Side-chain changes in a minibinder against shikimate kinase

The starting design is an 80-residue minibinder with three helices, and it has no reliably predicted position on its target, shikimate kinase from Selenomonadaceae. Structures and outcomes here are all computed, so prediction rather than assay decides how each mutant fares.

Target sequence: MKNVVLIGFMGTGKTSTGRALAQRLGRAFVDLDRMIEEEAGRSIPEIFASEGEAAFRALEREAVRRTAKRRALVISTGGGTVKDAANVALLKENGAIICLTASVDVVLARTAHVGDRPVLDAKDAGDRRQAVADLMAERRELYDVADYSVDTSDLSPLQVVDDIAGYLKREGVFRA

Starting design: MLTRREYEAFKKLLEYIKNPGISLEDKLADAYMILVLAFSDYLMWKKHYPDEQPELAEEIKELIEEVEPIALELIKELRQ

Predicted structure:
């Protein structure tokens, strides 16, 4: 029984969707970012800031290697996990890869930028929005490895789960 | 490959997080985004085409080095 692997830019709802999907399917849920944090004893921002890229990438590769060998998981990946072709190859061996996309505005709201107050400078807010839009555009082709994509911008979490579950059923991913 | 457009996007985010009117949580989230994405780009460059665009690669490395201490400071402040 294949894994279901969620990919996409940060802030597209991979973890919340993955948890709900796993519950819907009666499957275990694995969040690679949480695995990395638990094994390191530190948050991912701490790992990047204090130990650098080599340390994070080594933990990420090991997390992918361990989870890709398992079966019947729903796996949430980090936004950069698929930049490494070795990670993609491992995840595809026993998994259906599903990309979650969202509009720039949805990504801005979901990347922990839930503000309790208005932005103080409209120009700075516009510059930030454009910067995130540019980063999303530069990485769009990265996610072309997916077997299926869902635009989550105007869908509730349950609607996203329903869409994915329908795809999996149509393609026979979970048929006995 | 490294692009000037992506580097300029990282620079804009870095200027944004220096704004004192932005919450510590939002600053850390943007600093994290810069670190994750810029490290990924630098690693790809180093592994696959280190002889191309060495000046842009150095600029991205310097940007990472500027953001790292900012992120560490933000983490310390949030834990207090």
């Amino acid at each position: 029984m294949k894994n279901v692997v969620l990919i996409g830019f940060m802030g597209t709802g991979k973890t919340s969707t993955g948890r709900a999907l796993a519950q819907r399917l009666g499957r275990a849920f694995v969040d690679l970012d949480r695995m990395i944090e638990e094994e390191a004893g530190r948050s991912i921002p701490e790992i990047f800031a204090s130990e650098g890229e080599a340390a994070f990438r080594a933990l990420e590769r090991e997390a992918v290697r361990r989870t890709a060998k398992r079966r019947a998981l729903v796996i949430s990946t980090g936004g950069g996990t698929v930049k490494d072709a070795a990670n993609v190859a491992l995840l595809k061996e026993n998994g259906a890869i599903i990309c979650l996309t969202a509009s720039v505005d949805v990504v801005l709201a979901r990347t922990a930028h839930v503000g309790d107050r208005p932005v103080l400078d409209a120009k700075d807010a516009g510059d930030r929005r454009q910067a995130v839009a540019d980063l999303m555009a530069e990485r769009r082709e990265l996610y072309d490895v997916a077997d299926y994509s869902v635009d989550t911008s105007d869908l509730s979490p349950l609607q996203v789960v329903d869409d994915i579950a329908g795809y999996l059923k149509r393609e026979g991913v979970f048929r006995a | 490959m490294l692009t000037r457009r992506e580097y300029e996007a990282f620079k804009k985010l870095l200027e944004y997080i220096k704004n004192p009117g932005i919450s510590l949580e939002d600053k850390l989230a943007d600093a994290y985004m810069i670190l994750v994405l810029a490290f990924s780009d630098y690693l790809m460059w180093k592994k696959h085409y280190p002889d191309e665009q060495p000046e842009l690669a150095e600029e991205i490395k310097e940007l990472i080095e500027e953001v790292e201490p900012i992120a560490l400071e933000l983490i310390k402040e949030l834990r207090q």

Each mutant is made from, and compared with, the parent sequence, meaning the best design so far. All changes are in the binder.

Tryptophan in place of Asp30, in helix 2, is predicted to weaken binding. A small acid gives way to a bulky aromatic ring, but neither version settles convincingly on the target, so no contacts explain the result. Asp30 stays.

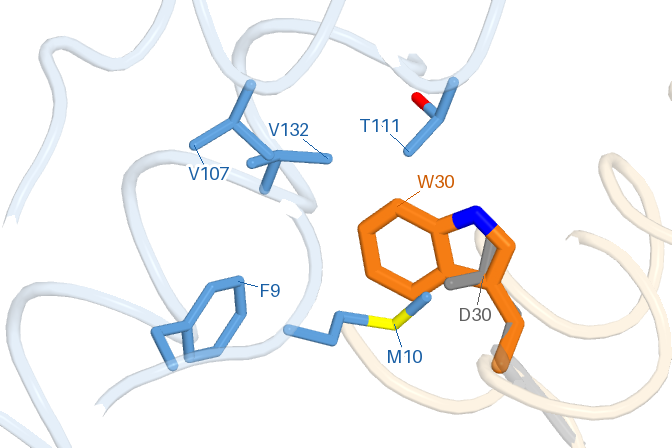
Tryptophan (orange) in place of Asp30 (gray), with the old binder laid onto the new pose and target residues including Phe9, Met10 and Thr111 in blue. Here and below, any dashes link polar atoms that lie close in one sampled model; some don't hold up in repeat predictions, and the text doesn't count them.

Asparagine in place of Arg79, near the end of helix 3, is predicted to leave binding about the same. The asparagine finds no consistent partner on the target, and the parent's placement is too uncertain to say what the arginine does there. The parent sequence stands.

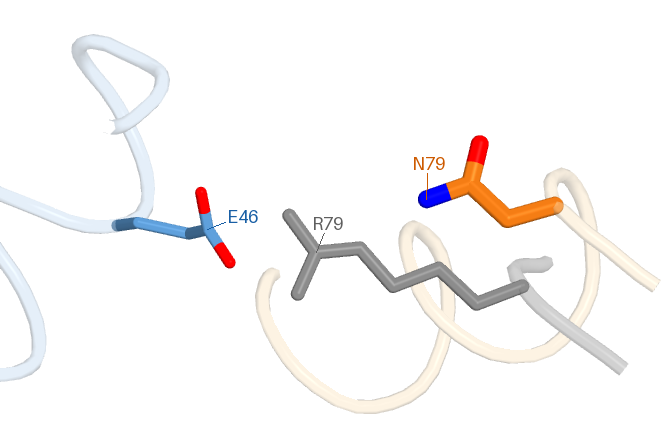
Asparagine in place of Arg79, with target Glu46.

Asparagine in place of Asp26, in helix 2, is predicted to improve binding. The binder now takes up a defined position, with Asn26 resting against target Ala112 and His113 and hydrogen bonding to the His113 backbone and to Asp116. An aspartate would probably repel Asp116, whereas the similarly sized amide is neutral and can donate hydrogen bonds. This mutant becomes the parent sequence.

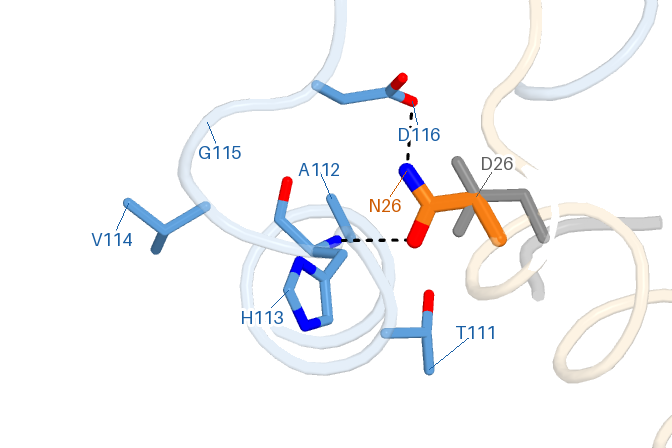
Asparagine in place of Asp26, with the target stretch from Thr111 to Asp116.

Glutamate in place of Asp41, together with glutamine in place of Leu72, is predicted to be severely damaging. In the parent, Asp41 on helix 2 forms salt bridges with target Lys83 and Arg139, while Leu72 on helix 3 lies against target Glu46 and Ala49. The mutant has no dependable placement. A longer acid may fit the bridges poorly, or a polar amide may pack less well than leucine, but the two effects cannot be separated. Neither change is kept.

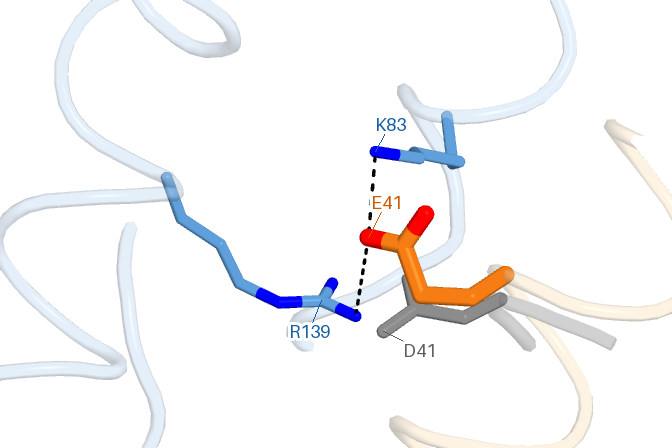
Glutamate in place of Asp41, with target Lys83 and Arg139.

With tryptophan in place of Arg5, in helix 1, binding is predicted to weaken. The arginine lies along target Asp134 and pairs its charge with both Asp134 and Glu138. Tryptophan cannot form these salt bridges, which may be why the binder's position becomes uncertain. Arg5 is retained.

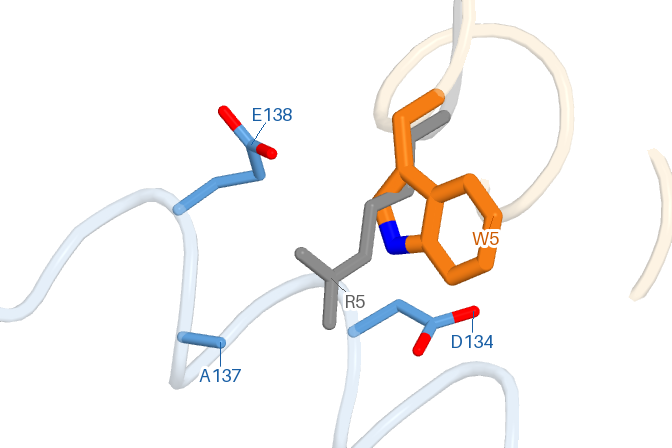
Tryptophan in place of Arg5, with target Asp134, Ala137 and Glu138.

Arginine in place of Phe39, in helix 2, is predicted to be tolerated, with no clear gain. Both side chains sit against target Phe48 and Glu53, suggesting that arginine's long stem can stand in for the ring. It adds a hydrogen bond to the Phe48 backbone, while binder Leu72 loses touch with target Glu46. The parent keeps Phe39.

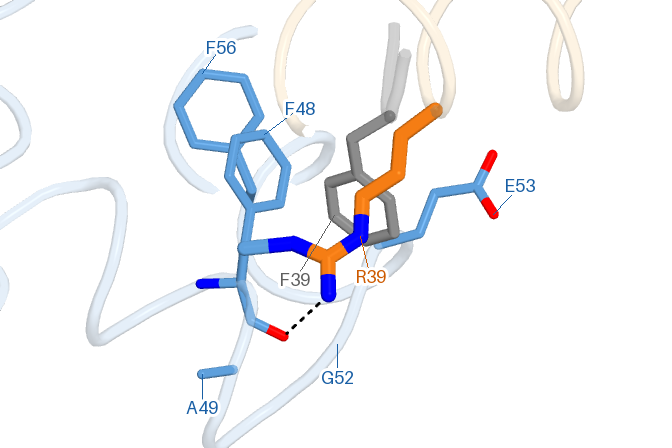
Arginine in place of Phe39, with target residues including Phe48, Gly52 and Glu53.

Lysine in place of Tyr42, also in helix 2, is predicted to impair binding greatly. The tyrosine leans on target Glu53, and with lysine the binder can no longer be placed with confidence. A positive charge might seem a natural partner for glutamate, but the broad ring probably supplies packing that a flexible chain cannot. Tyr42 remains.

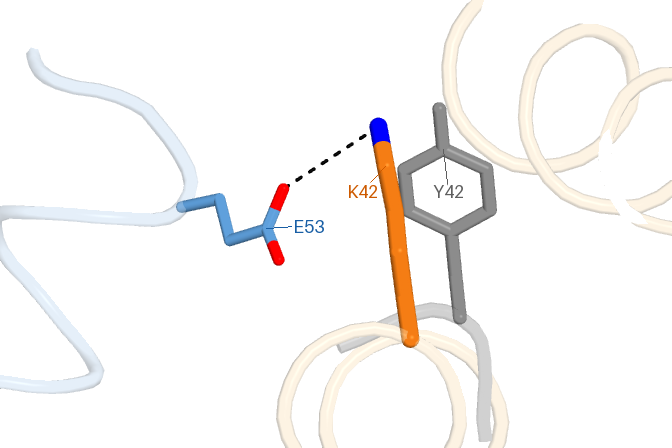
Lysine in place of Tyr42, with target Glu53.

Arginine in place of Glu68, in helix 3, is predicted to strengthen binding. Glutamate simply rests on target Ala49, whereas arginine also hydrogen bonds to that residue's backbone. Elsewhere, binder Asp30, Leu35 and Phe39 gain packing against target Arg128, Ala49 and Gly52 respectively, though binder Leu72 parts from target Glu46. Arginine can donate to a backbone carbonyl, as glutamate cannot, and this may seat the binder more snugly. Arg68 joins Asn26 in the parent sequence.

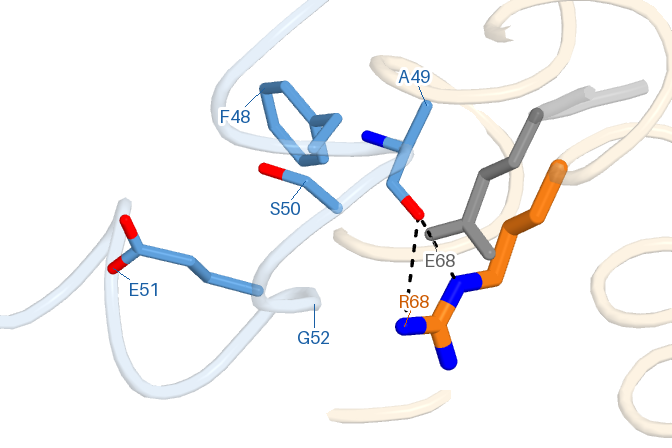
Arginine in place of Glu68, with the target stretch from Phe48 to Gly52.

Methionine in place of Phe39 is predicted to make little difference to binding. It covers the same target residues as the ring, Phe48, Gly52 and Glu53, and binder Arg68 gains a hydrogen bond to the backbone of target Phe48. As with arginine here, a long side chain seems sufficient without being aromatic. The parent sequence is unchanged.

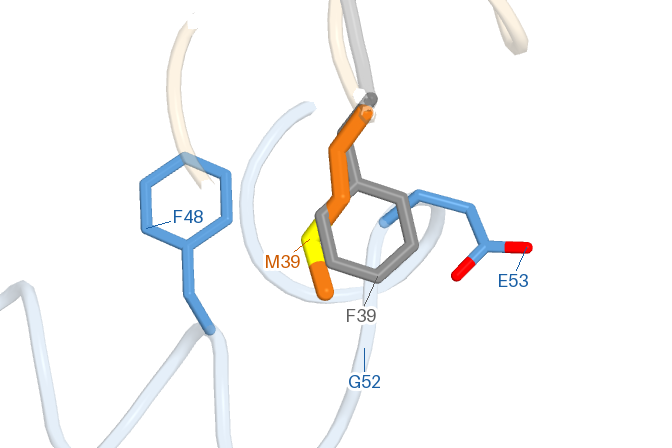
Methionine in place of Phe39, with target Phe48, Gly52 and Glu53.

Lysine in place of Leu72 is predicted to be neutral. Leucine nestles against target Ala49 and Ser50, while lysine only grazes Ala49. Binder Leu35 and Phe39 lose their respective contacts with target Ala49 and Gly52, and binder Arg68 gains a hydrogen bond to the target's Phe48 backbone. These shifts may offset one another, or the lost packing may matter little. Leu72 stays.

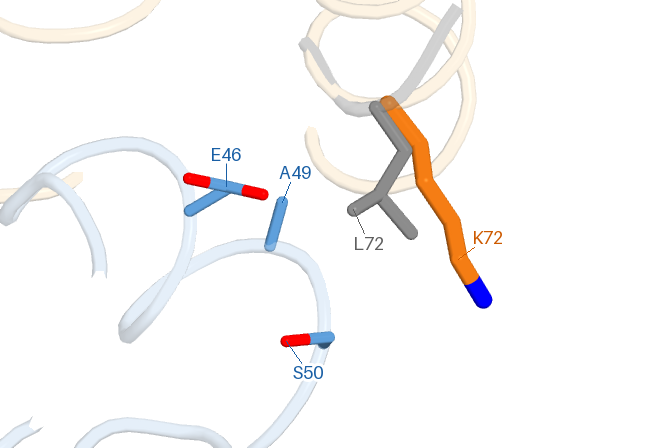
Lysine in place of Leu72, with target Glu46, Ala49 and Ser50.

Threonine in place of Ala38 and lysine in place of Asp41, both in helix 2, are together predicted to weaken binding sharply. Position 38 has no lasting target contact in either form. Lys41 gives up the salt bridges to target Lys83 and Arg139 and brings its own positive charge against Lys83. Binder Thr3 and Glu6 also lose their packing on target Glu138 and Leu135 respectively. Charge reversal is the likelier cause, although it is not tested alone. Both changes are dropped.

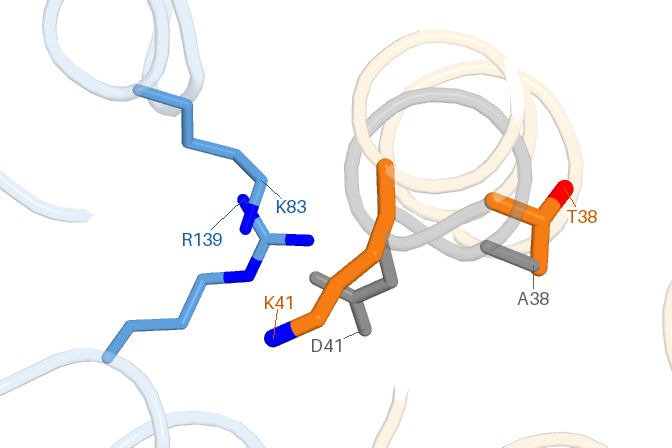
Lysine in place of Asp41 and threonine in place of Ala38, with target Lys83 and Arg139.

Leucine in place of Phe10, combined with tyrosine in place of Asp30, leaves predicted binding much as it was. On helix 1, leucine meets target Leu135 just as phenylalanine does. Tyr30 still lies against target Arg128, trades the salt bridge for a hydrogen bond and also reaches target Thr111. Binder Tyr16 gains a hydrogen bond to Arg128, while binder Leu37 leaves target Phe9. The exchanges appear to balance, and the pair is not carried forward.

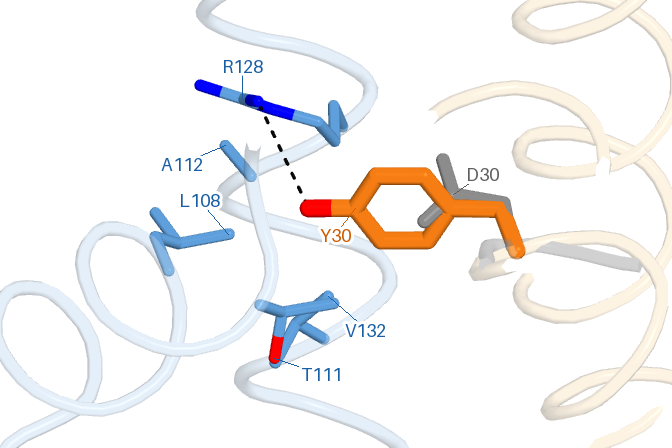
Tyrosine in place of Asp30, with target residues including Thr111 and Arg128.

Asparagine in place of Ser23, in the loop before helix 2, is predicted to be tolerated without benefit. Serine hydrogen bonds to target Asp116, whereas asparagine merely brushes Gly115 and Asp116. The lost bond seems to cost little, perhaps because binder Asn26 also engages this target loop. Ser23 is kept.

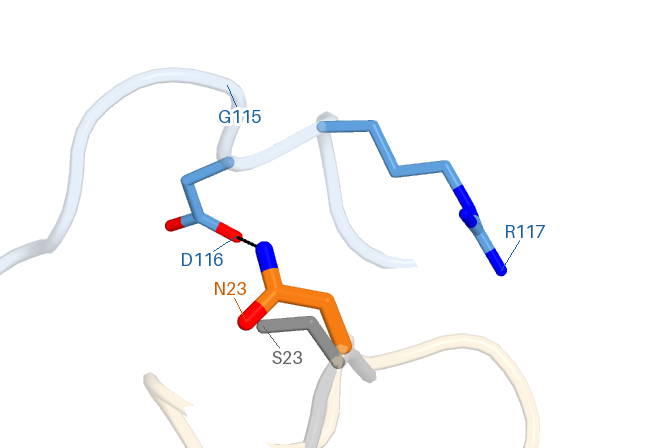
Asparagine in place of Ser23, with target Gly115, Asp116 and Arg117.

Tyrosine in place of Leu43, in helix 2, is predicted to be advantageous. Leucine touches target Glu53 and Arg57, and tyrosine only Glu53, so the contacts do not account for the gain. A ring with a polar tip may suit this charged surface better than a purely hydrophobic side chain. Tyr43 enters the parent sequence.

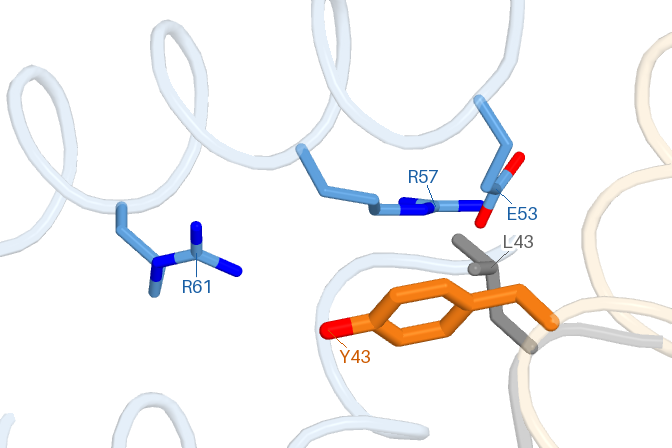
Tyrosine in place of Leu43, with target Glu53, Arg57 and Arg61.

Lysine in place of Glu15, along with methionine in place of Phe39, is predicted to improve binding. Position 15, in helix 1, makes no persistent target contact before or after. Met39 keeps the ring's contacts with target Phe48 and Gly52 but not Glu53, and binder Arg68 loses a hydrogen bond to the backbone of target Ser50. None of this explains the improvement. Methionine alone is neutral in an earlier parent, which hints at a role for Lys15, but neither change is isolated in this background. Both are kept.

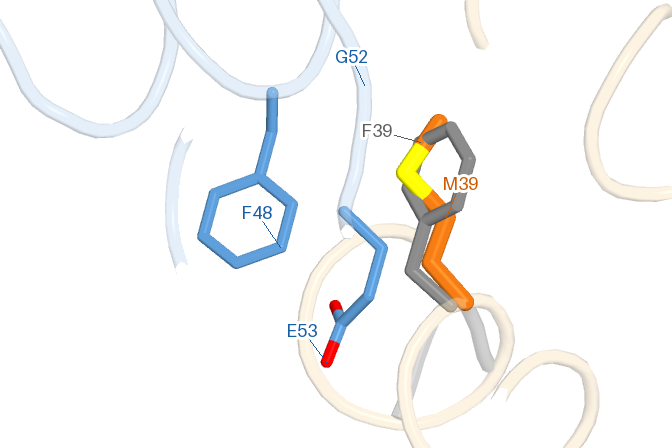
Methionine in place of Phe39, shown with target Phe48, Gly52 and Glu53.

This last mutant is the best design overall. It carries Lys15, Asn26, Met39, Tyr43 and Arg68, has a confidently modelled interface, and is predicted to bind far better than the starting design.

Final design: MLTRREYEAFKKLLKYIKNPGISLENKLADAYMILVLAMSDYYMWKKHYPDEQPELAEEIKELIEEVRPIALELIKELRQ

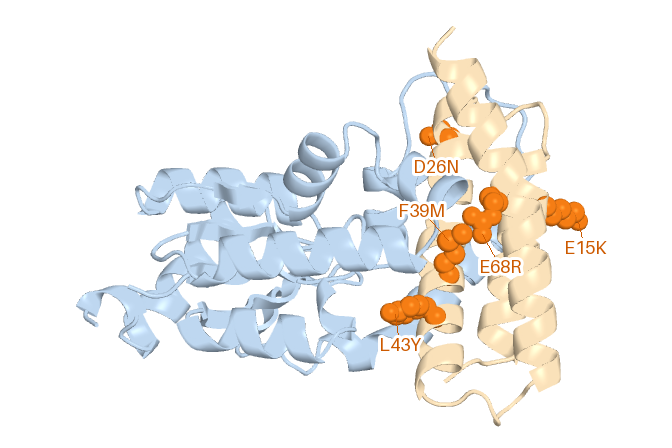
The final complex, with the target pale blue, the binder pale orange and the side chains that differ from the start as orange spheres.

Against this target, the predictions favor a binder whose helix 2 carries much of the interface. They favor a neutral hydrogen bond donor at binder position 26, facing target His113 and Asp116, and aspartate at 41, between target Lys83 and Arg139, although the evidence for 41 comes from paired changes. Tyrosines are preferred at 42 and 43, near target Glu53. On the flanking helices, arginine suits position 5, by target Asp134, and position 68, where it reaches the target backbone at Phe48 and Ala49.

There is more freedom at binder position 39, where phenylalanine, methionine and arginine all cover target Phe48, and the single changes tried at 23, 72 and 79 matter little. Position 30 pairs with target Arg128 as aspartate and accepts tyrosine alongside Leu10, though tryptophan fares worse in the starting design. The predictions argue against an acid at 26 or 68, a positive charge at 41, tryptophan at 5, and giving up the ring at 42 for lysine merely because a target acid lies nearby.